# Side-chain chemistry at a nanobody interface with TonB

The site considered here, on the energy transducer TonB from Gracilimonas sp., posed a mixed chemical problem. Its strands exposed aliphatic side chains and small serines, while the adjoining loops were rich in carboxylates. A binder had to cover the nonpolar surface without depriving nearby polar groups of partners.

Target sequence: MNKSVLLIFLLTFIISCTNGNDNQVFEFIACTEQGAPIEFLKVTEKPTFANGEVIKENAAQYPEMARRNDIEGVVEVSFEITSNGEAHDVYISNGIGGGADETSLSVVQNSQFVPAKFKNNPQCVRTKASVLFELDNPDNVILSLEFND

Starting nanobody sequence: QVQLQESGGGLVQAGGSLRLSCAASGRTFRFYNIGWFRQAPGKEREFVATVSWNDGSTVYADFVKGRFTLSRDNAKNMVYLQMNSLKPEDTAVYYCGAGLPLGGRSEAEGYQYWGQGTQVTVSS

Here is the predicted structure of the unmutated complex.
């Protein structure tokens, strides 16, 4: 009696796990050639950092010039995550100065990613990251990927 | 670092109203999206509403259907969730979260800091 009930629960659990992941779709900007129109694509898996996370704490050192001049805030970085998980075409879309913009470019350029995927097929997408510099917490520069709804 | 404290939960009859408050500490509160999520027993934490750090724009979950209104006061480090026309299915612990500047507004993974939660119970 108990063994039969246990077997049924095990089977149901396995089926639920495999079916849930393929139905959710997210929209991203496709990687484009310079000068081409913006195109959108759909993915079933969003990009992440290589460890599977979308937030990295202690991601960089706070530039001393920024600290000394009380410069804090959000640097926005626009870039492509290629189908190989590399950052390409990286630029600052909104900067704060004091060395923070250069720090933010470097940390994104040197990061590795798990690419976005459509049903297990890697895709190249354009996305953004934020790099947050806080004077109240200067030892923890926080890097995060933009989360599309 | 941002610390968050919810208040304003309680027991209310269906059709009634509550106002939840999220008090935040820290001088950098203004750099975070502030979102409300809720969690009923045995369920995943689900998105309710969020207000953007940079322009004050709001996003609401579909199930609120104009019943909830979110507002933000950066001078007081406060966010308010006005909940009207409450239903028994709104019963949950409500959490406020501080989300990263470009972070996803409707997904819990984009929120770095969380309050302790406040219980909302709607009786039929």
């Amino acid at each position: 009696m108990n063994k039969s009930v246990l077997l049924i629960f095990l089977l149901t659990f396995i089926i639920s796990c495999t079916n849930g992941n393929d139905n959710q779709v997210f929209e991203f900007i496709a990687c484009t050639e310079q000068g081409a129109p913006i195109e959108f694509l759909k993915v079933t898996e969003k990009p992440t950092f290589a460890n599977g996370e979308v937030i990295k704490e202690n991601a960089a050192q706070y530039p001393e010039m920024a600290r000394r001049n009380d410069i804090e805030g959000v640097v926005e970085v626009s870039f492509e995550i290629t189908s190989n998980g590399e950052a390409h075409d990286v630029y600052i879309s909104n900067g704060i100065g004091g060395g923070a913009d250069e720090t933010s470019l470097s940390v994104v350029q040197n990061s590795q990613f798990v690419p976005a995927k459509f049903k297990n097929n890697p895709q190249c997408v354009r996305t953004k990251a934020s790099v947050l510099f806080e004077l109240d917490n200067p030892d923890n520069v926080i890097l995060s990927l933009e989360f599309n709804d | 670092q941002v610390q968050l404290q919810e208040s304003g939960g309680g027991l209310v009859q269906a059709g009634g109203s509550l106002r939840l408050s999220c008090a935040a500490s820290g001088r950098t509160f203004r750099f975070y999206n502030i979102g409300w999520f809720r969690q009923a027993p045995g369920k995943e934490r689900e998105f309710v509403a969020t207000v953007s750090w940079n322009d004050g724009s709001t996003v609401y979950a579909d199930f609120v259907k104009g019943r909830f209104t979110l507002s933000r006061d950066n001078a007081k480090n406060m966010v308010y969730l006005q909940m009207n026309s409450l239903k028994p299915e709104d019963t949950a612990v409500y959490y406020c979260g501080a989300g990263l500047p470009l972070g996803g507004r409707s997904e819990a993974e984009g929120y770095q800091y969380w309050g302790q939660g406040t219980q909302v119970t709607v009786s039929s």

Every structure and binding outcome below was predicted computationally, and none was measured. Each candidate carried one mutation and was compared with the template, the best design up to that point. Residues are numbered sequentially along each chain, not by an antibody scheme.

## 1. L100N

Leu100, in the binder's CDR3, rested against the target's Ile55, Ile142 and Ser144. The L100N variant's engagement with the target was predicted to fade. No reliable pose emerged, perhaps because a polar amide suited the isoleucines poorly.

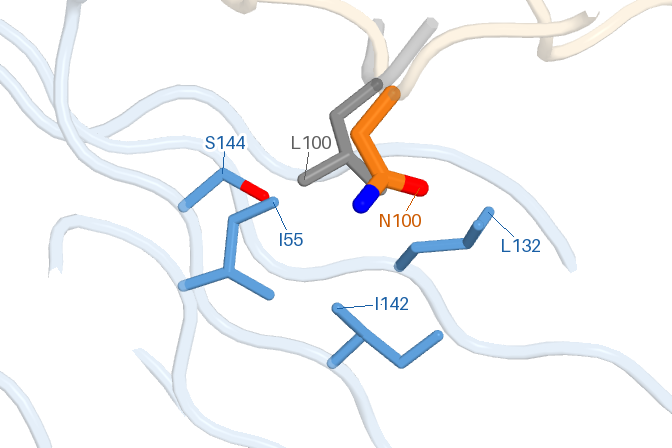
L100N is shown with the old side chain gray, the new one orange, and target residues Ile55, Leu132, Ile142 and Ser144 blue. Here and below, any dashes link polar atoms that lie close in one sampled model; some don't hold up in repeat predictions, and the text doesn't count them.

## 2. Y32K

Tyr32, in CDR1, lay against the target's Leu132 and Glu134 and hydrogen-bonded to the latter. With Y32K, predicted affinity fell sharply. The binder could not be placed with confidence, suggesting that a charge complementary to Glu134 was no substitute for the ring and its hydroxyl.

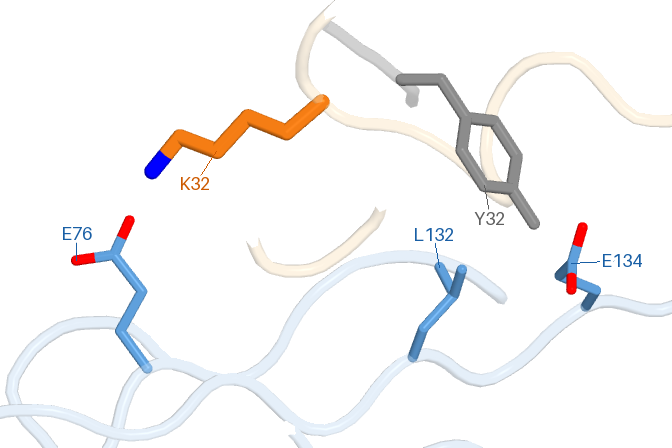
Y32K is laid onto the earlier pose, beside target residues Glu76, Leu132 and Glu134.

## 3. Y32P

Proline replaced the same tyrosine, the partner of the target's Leu132 and Glu134. The computed affinity conferred by Y32P trailed far behind the template's. The pose was uncertain. Proline offers neither an aromatic face nor a hydrogen-bond donor, and may also have distorted the loop.

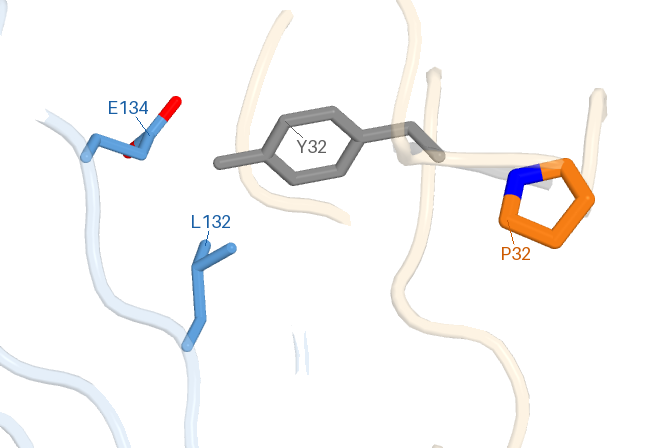
Y32P is shown with target residues Leu132 and Glu134.

## 4. L102G

Leu102, in CDR3, contacted the target's Glu76, Lys128, Ala129, Ser130 and Glu146. The L102G variant's engagement was predicted to intensify, and it became the template.

Gly102 only grazed the target's Ser130 and the stretch from Ser144 to Phe147. The binder's Leu100 lost contact with Ser144, and its Gln112 lost a hydrogen bond to Glu57. A gain despite these losses suggested that leucine had been ill suited to its largely polar surroundings, or that glycine let the backbone settle more comfortably.

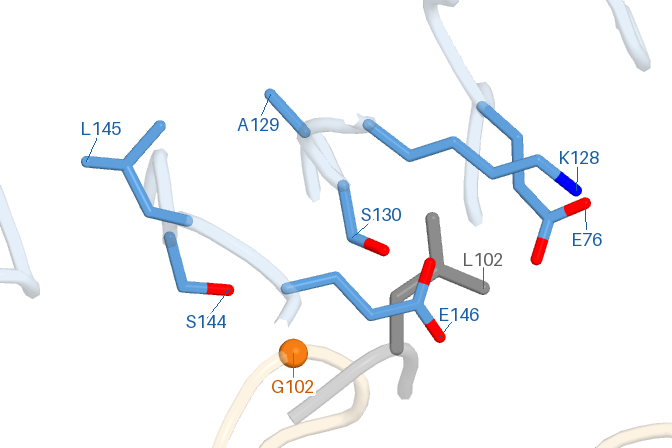
L102G is shown with target residues including Glu76, Lys128, Ser130 and Glu146.

## 5. T28S

Thr28, in CDR1, touched and hydrogen-bonded to the target's Glu134. With T28S, modelled affinity rose, and the mutation was carried forward.

Ser28 kept both interactions and added a backbone hydrogen bond to the target's Asp136. The binder also gained a salt bridge from Arg30 to the target's Glu72 and a contact from Pro101 to its Ser130. Removing the methyl group while retaining the hydroxyl plausibly allowed a closer fit to the acidic loop.

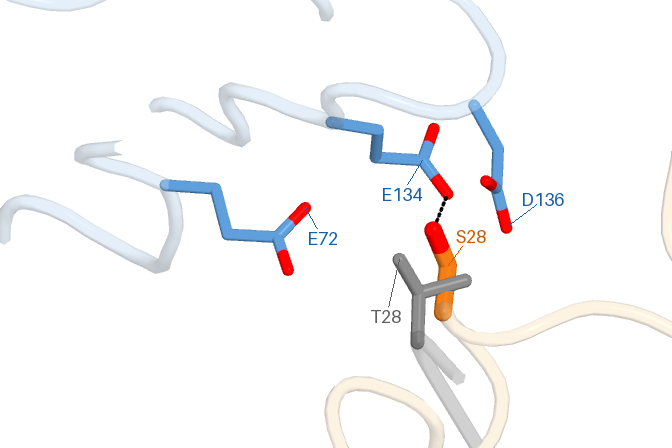
T28S is shown with target residues Glu72, Glu134 and Asp136.

## 6. G110E

Gly110, in CDR3, had no persistent contact with the target. The predicted affinity conferred by G110E roughly equalled that of the template, which was retained. Glu110 merely brushed the target's Phe147 and was probably too peripheral to matter.

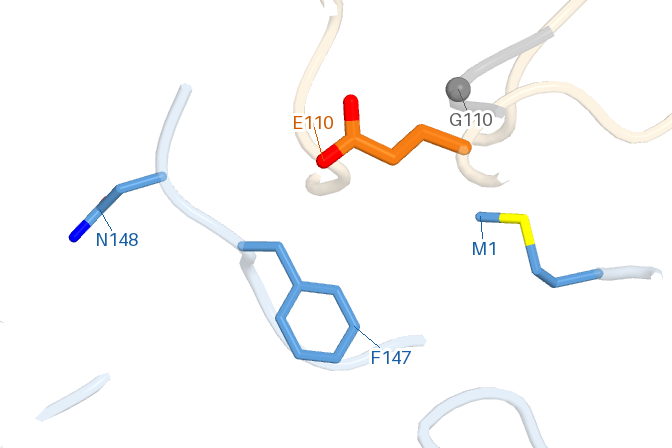
G110E is shown with target residues Met1, Phe147 and Asn148.

## 7. Y32R

The template's Tyr32 still covered the target's Leu132 and hydrogen-bonded to Glu134. The Y32R variant's engagement was predicted to weaken greatly, and no dependable pose was found. Arginine can pair with glutamate, but presumably could not reproduce the ring's fit against leucine.

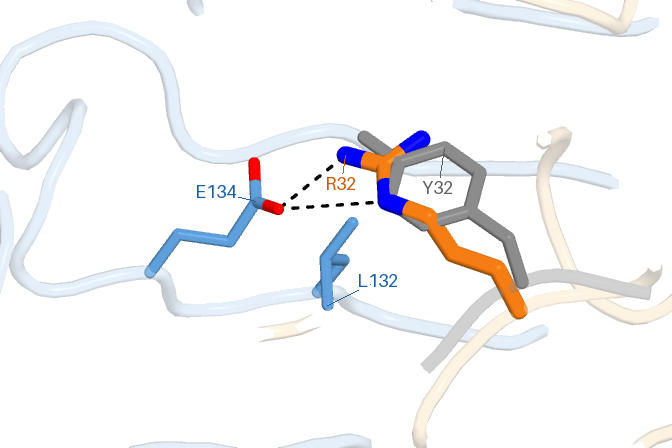
Y32R is shown with target residues Leu132 and Glu134.

## 8. F31I

Phe31, in CDR1, lay across the target's Glu72, Gly73, Val74 and Leu132. When F31I was introduced, computed affinity fell steeply. The binder's placement was uncertain. A glycine in a strand leaves a shallow hollow, which a flat ring probably filled better than a branched chain could.

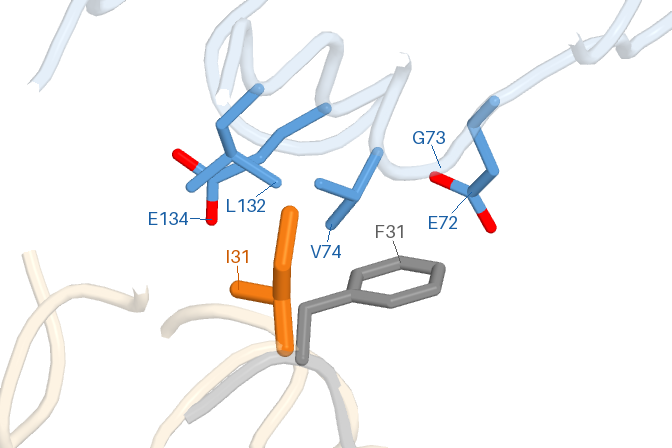
F31I is laid onto the earlier pose, beside target residues Glu72, Gly73, Val74, Leu132 and Glu134.

## 9. F31Q

Glutamine replaced the same ring over the target's Gly73 and its neighbours. The affinity expected from F31Q lay far below the template's. No trustworthy pose resulted, and a flexible polar side chain was presumably a poor cover for the target's Val74 and Leu132.

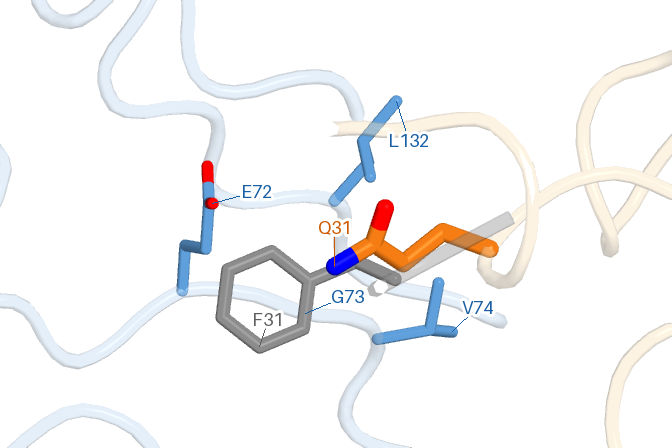
F31Q is shown with target residues Glu72, Gly73, Val74 and Leu132.

## 10. Y32K

Lysine again replaced the tyrosine facing the target's Leu132 and Glu134, now alongside L102G and T28S. This variant's modelled engagement faded markedly. It too lacked a credible pose, so the accepted mutations had apparently not relieved the dependence on Tyr32.

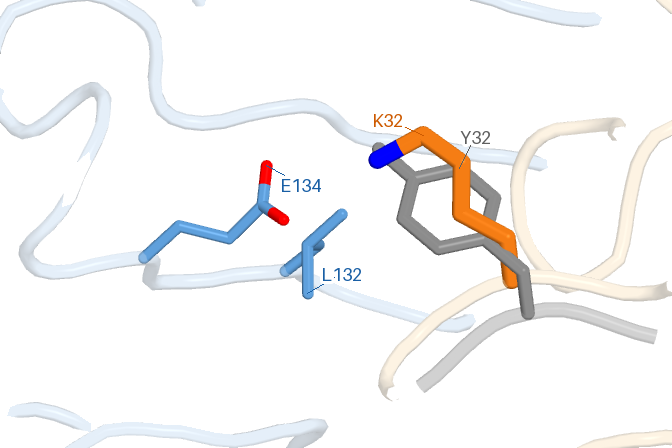
Y32K is shown with target residues Leu132 and Glu134.

## 11. P101Y

Pro101, in CDR3, touched the target's Val74 and Ser130 and made a backbone hydrogen bond to Ser144. With P101Y, predicted affinity fell.

The binder shifted, and Tyr101 met the target's Val54 and Ile55. The binder's Leu100 lost Ile55, its Gly102 lost a backbone hydrogen bond with Phe147, and its Arg27 lost a salt bridge with Glu72. The bulky ring seemed to gain its contacts at the expense of existing ones.

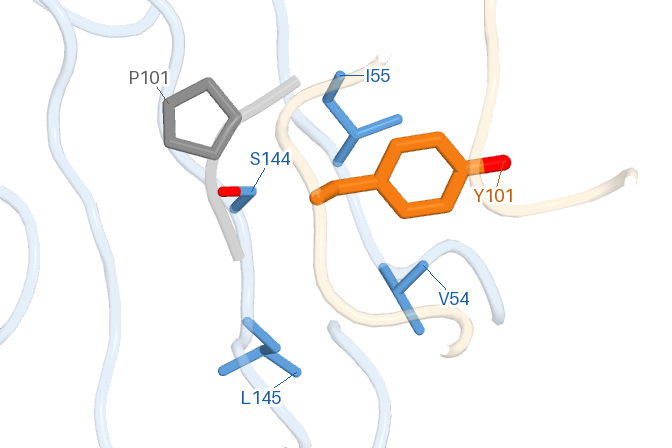
P101Y is shown with the old binder laid onto the new pose, beside target residues Val54, Ile55, Ser144 and Leu145.

## 12. P101N

Asparagine replaced the same proline beside the target's Val74, Ser130 and Ser144. The computed affinity conferred by P101N about matched that of the template, which stayed unchanged.

The pose moved, leaving Asn101 skimming the target's Ser144, Leu145 and Glu146. The binder's Gly102 again lost its bond with Phe147, and its Leu100 left Ile55. However, Leu100 gained contacts with the target's Leu132 and Ser144, including a backbone hydrogen bond to the serine, which may have compensated.

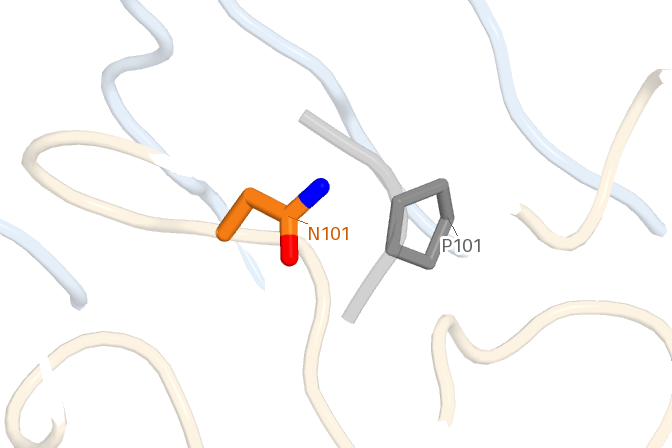
P101N is shown with the old binder laid onto the new pose and no target residue near enough to draw.

## 13. R27A

Arg27, in CDR1, formed salt bridges with the target's Glu72 and Asp136, and also met Asp136 through packing and a backbone hydrogen bond. The R27A variant's engagement was predicted to remain steady, and the template was kept.

In an altered pose, Ala27 scarcely reached the target's Glu134 and Asp136, while the binder's Ser28 lost Glu134 and its Pro101 lost Ser130. The contacts did not explain this tolerance, although exposed salt bridges often contribute little net energy.

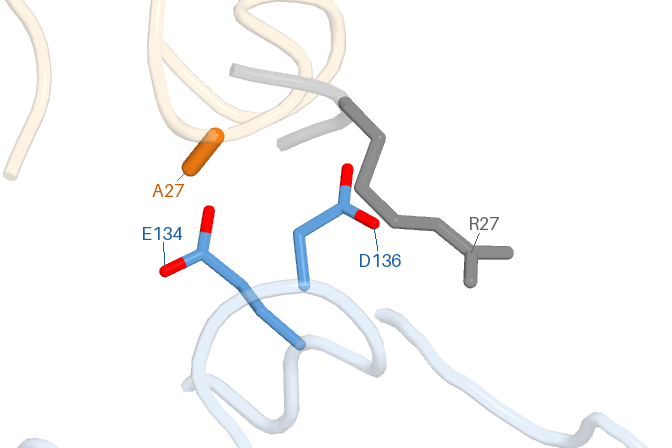
R27A is shown with the old binder laid onto the new pose, beside target residues Glu134 and Asp136.

## 14. G26K

Gly26, in CDR1, made only marginal contact with the target's Asp136. With G26K, predicted affinity rose, and this candidate became the template.

Lys26 lay against Asp136. The binder's Arg27 gave up its packing there and its salt bridge with Glu72, and its Pro101 lost Ser130. A long, positively charged side chain probably complemented the acidic loop well enough to outweigh these losses.

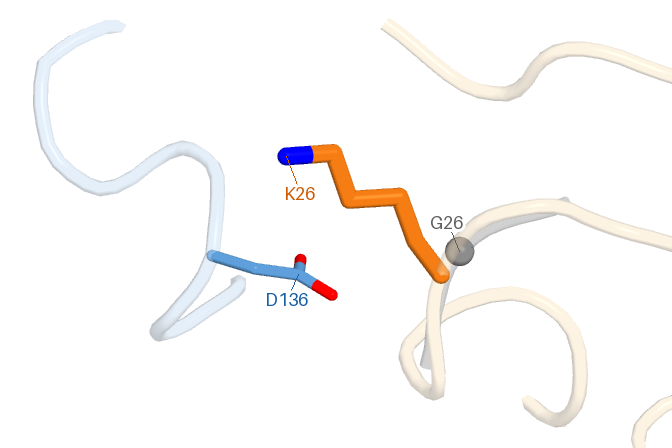
G26K is shown with target residue Asp136.

## 15. L100R

The template's Leu100 sat against the target's Ile55 and Ile142. The modelled affinity conferred by L100R trailed that of the template. Arg100 made only glancing contact with the target's Ile55 and Ser144. As with asparagine, the likely cost was lost hydrophobic packing.

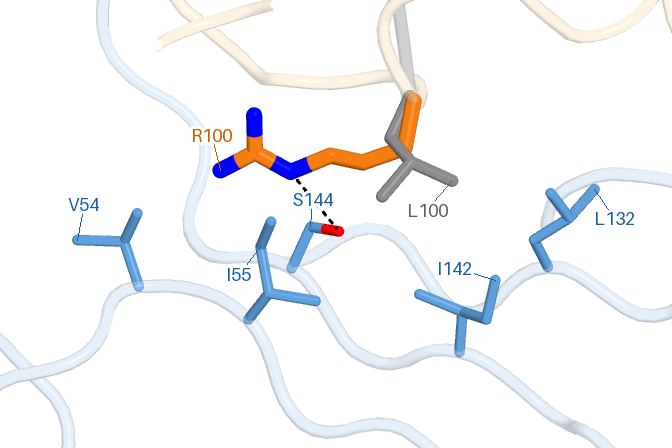
L100R is shown with target residues including Ile55, Ile142 and Ser144.

## 16. F31V

The binder's Phe31 still spanned the target's Glu72, Gly73, Val74 and Leu132. The F31V variant's engagement was predicted to diminish severely. Val31 reached only Leu132, and a new salt bridge from the binder's Arg105 to the target's Asp149 did not compensate. Together with isoleucine and glutamine, valine implied that the position needed the ring's breadth as well as its hydrophobicity.

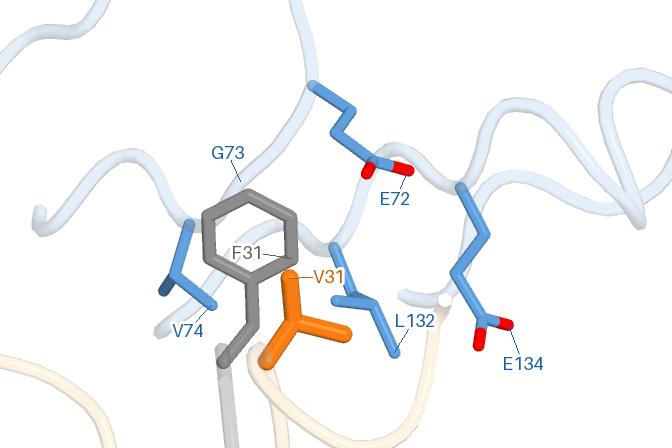
F31V is shown with target residues Glu72, Gly73, Val74, Leu132 and Glu134.

## 17. G103R

Gly103, in CDR3, lightly touched the target's Phe147 and Asn148. With G103R, computed affinity rose, and the mutation was kept.

Arg103 lay along the target's Val54 and Ser144 and hydrogen-bonded to the backbone of Leu145, while the binder's Arg105 lost a backbone hydrogen bond to Asp149. Arginine probably suited this mixed surface because its aliphatic stem could pack while its tip donated a hydrogen bond.

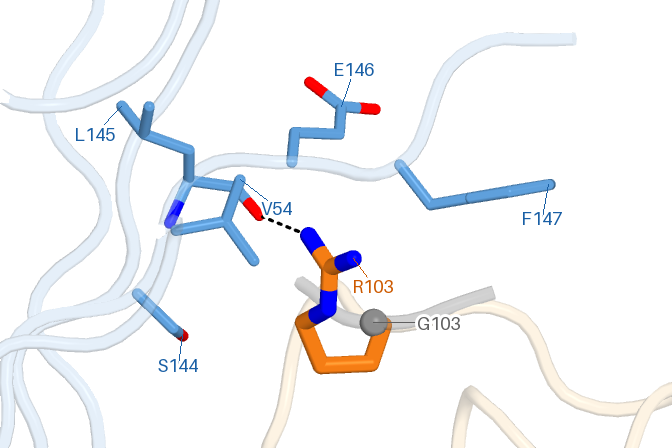
G103R is shown with target residues Val54, Ser144, Leu145, Glu146 and Phe147.

## The resulting design and the target's preferences

The best design combined G26K, T28S, L102G and G103R. It was predicted to bind far better than the starting nanobody, through a confidently modelled interface.

Final sequence: QVQLQESGGGLVQAGGSLRLSCAASKRSFRFYNIGWFRQAPGKEREFVATVSWNDGSTVYADFVKGRFTLSRDNAKNMVYLQMNSLKPEDTAVYYCGAGLPGRGRSEAEGYQYWGQGTQVTVSS

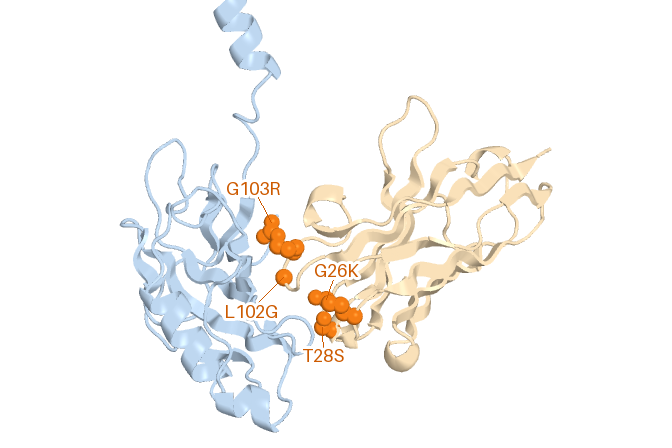
The whole final complex is shown with the target pale blue, the binder pale orange and the side chains that differ from the start as orange spheres.

The predictions favored an interface carried by two binder aromatics: Phe31 over the target's Gly73, Val74 and Leu132, and Tyr32 against its Leu132 and Glu134. Hydrophobic Leu100 supported them by covering the target's Ile55 and Ile142.

Beside the acidic loop, they favored a small hydroxyl side chain at binder position 28 and lysine at 26, which in the final model formed a salt bridge with the target's Glu134. In CDR3, they favored glycine at 102, whose backbone paired with that of the target's Phe147, and a long hydrogen-bond donor, arginine, at 103. Alanine at 27, asparagine at 101 and glutamate at 110 were tolerated without benefit.

The changes to avoid, according to the predictions, were polar or charged residues at binder position 100, a bulky ring at 101 and, above all, loss of the aromatic ring at 31 or 32.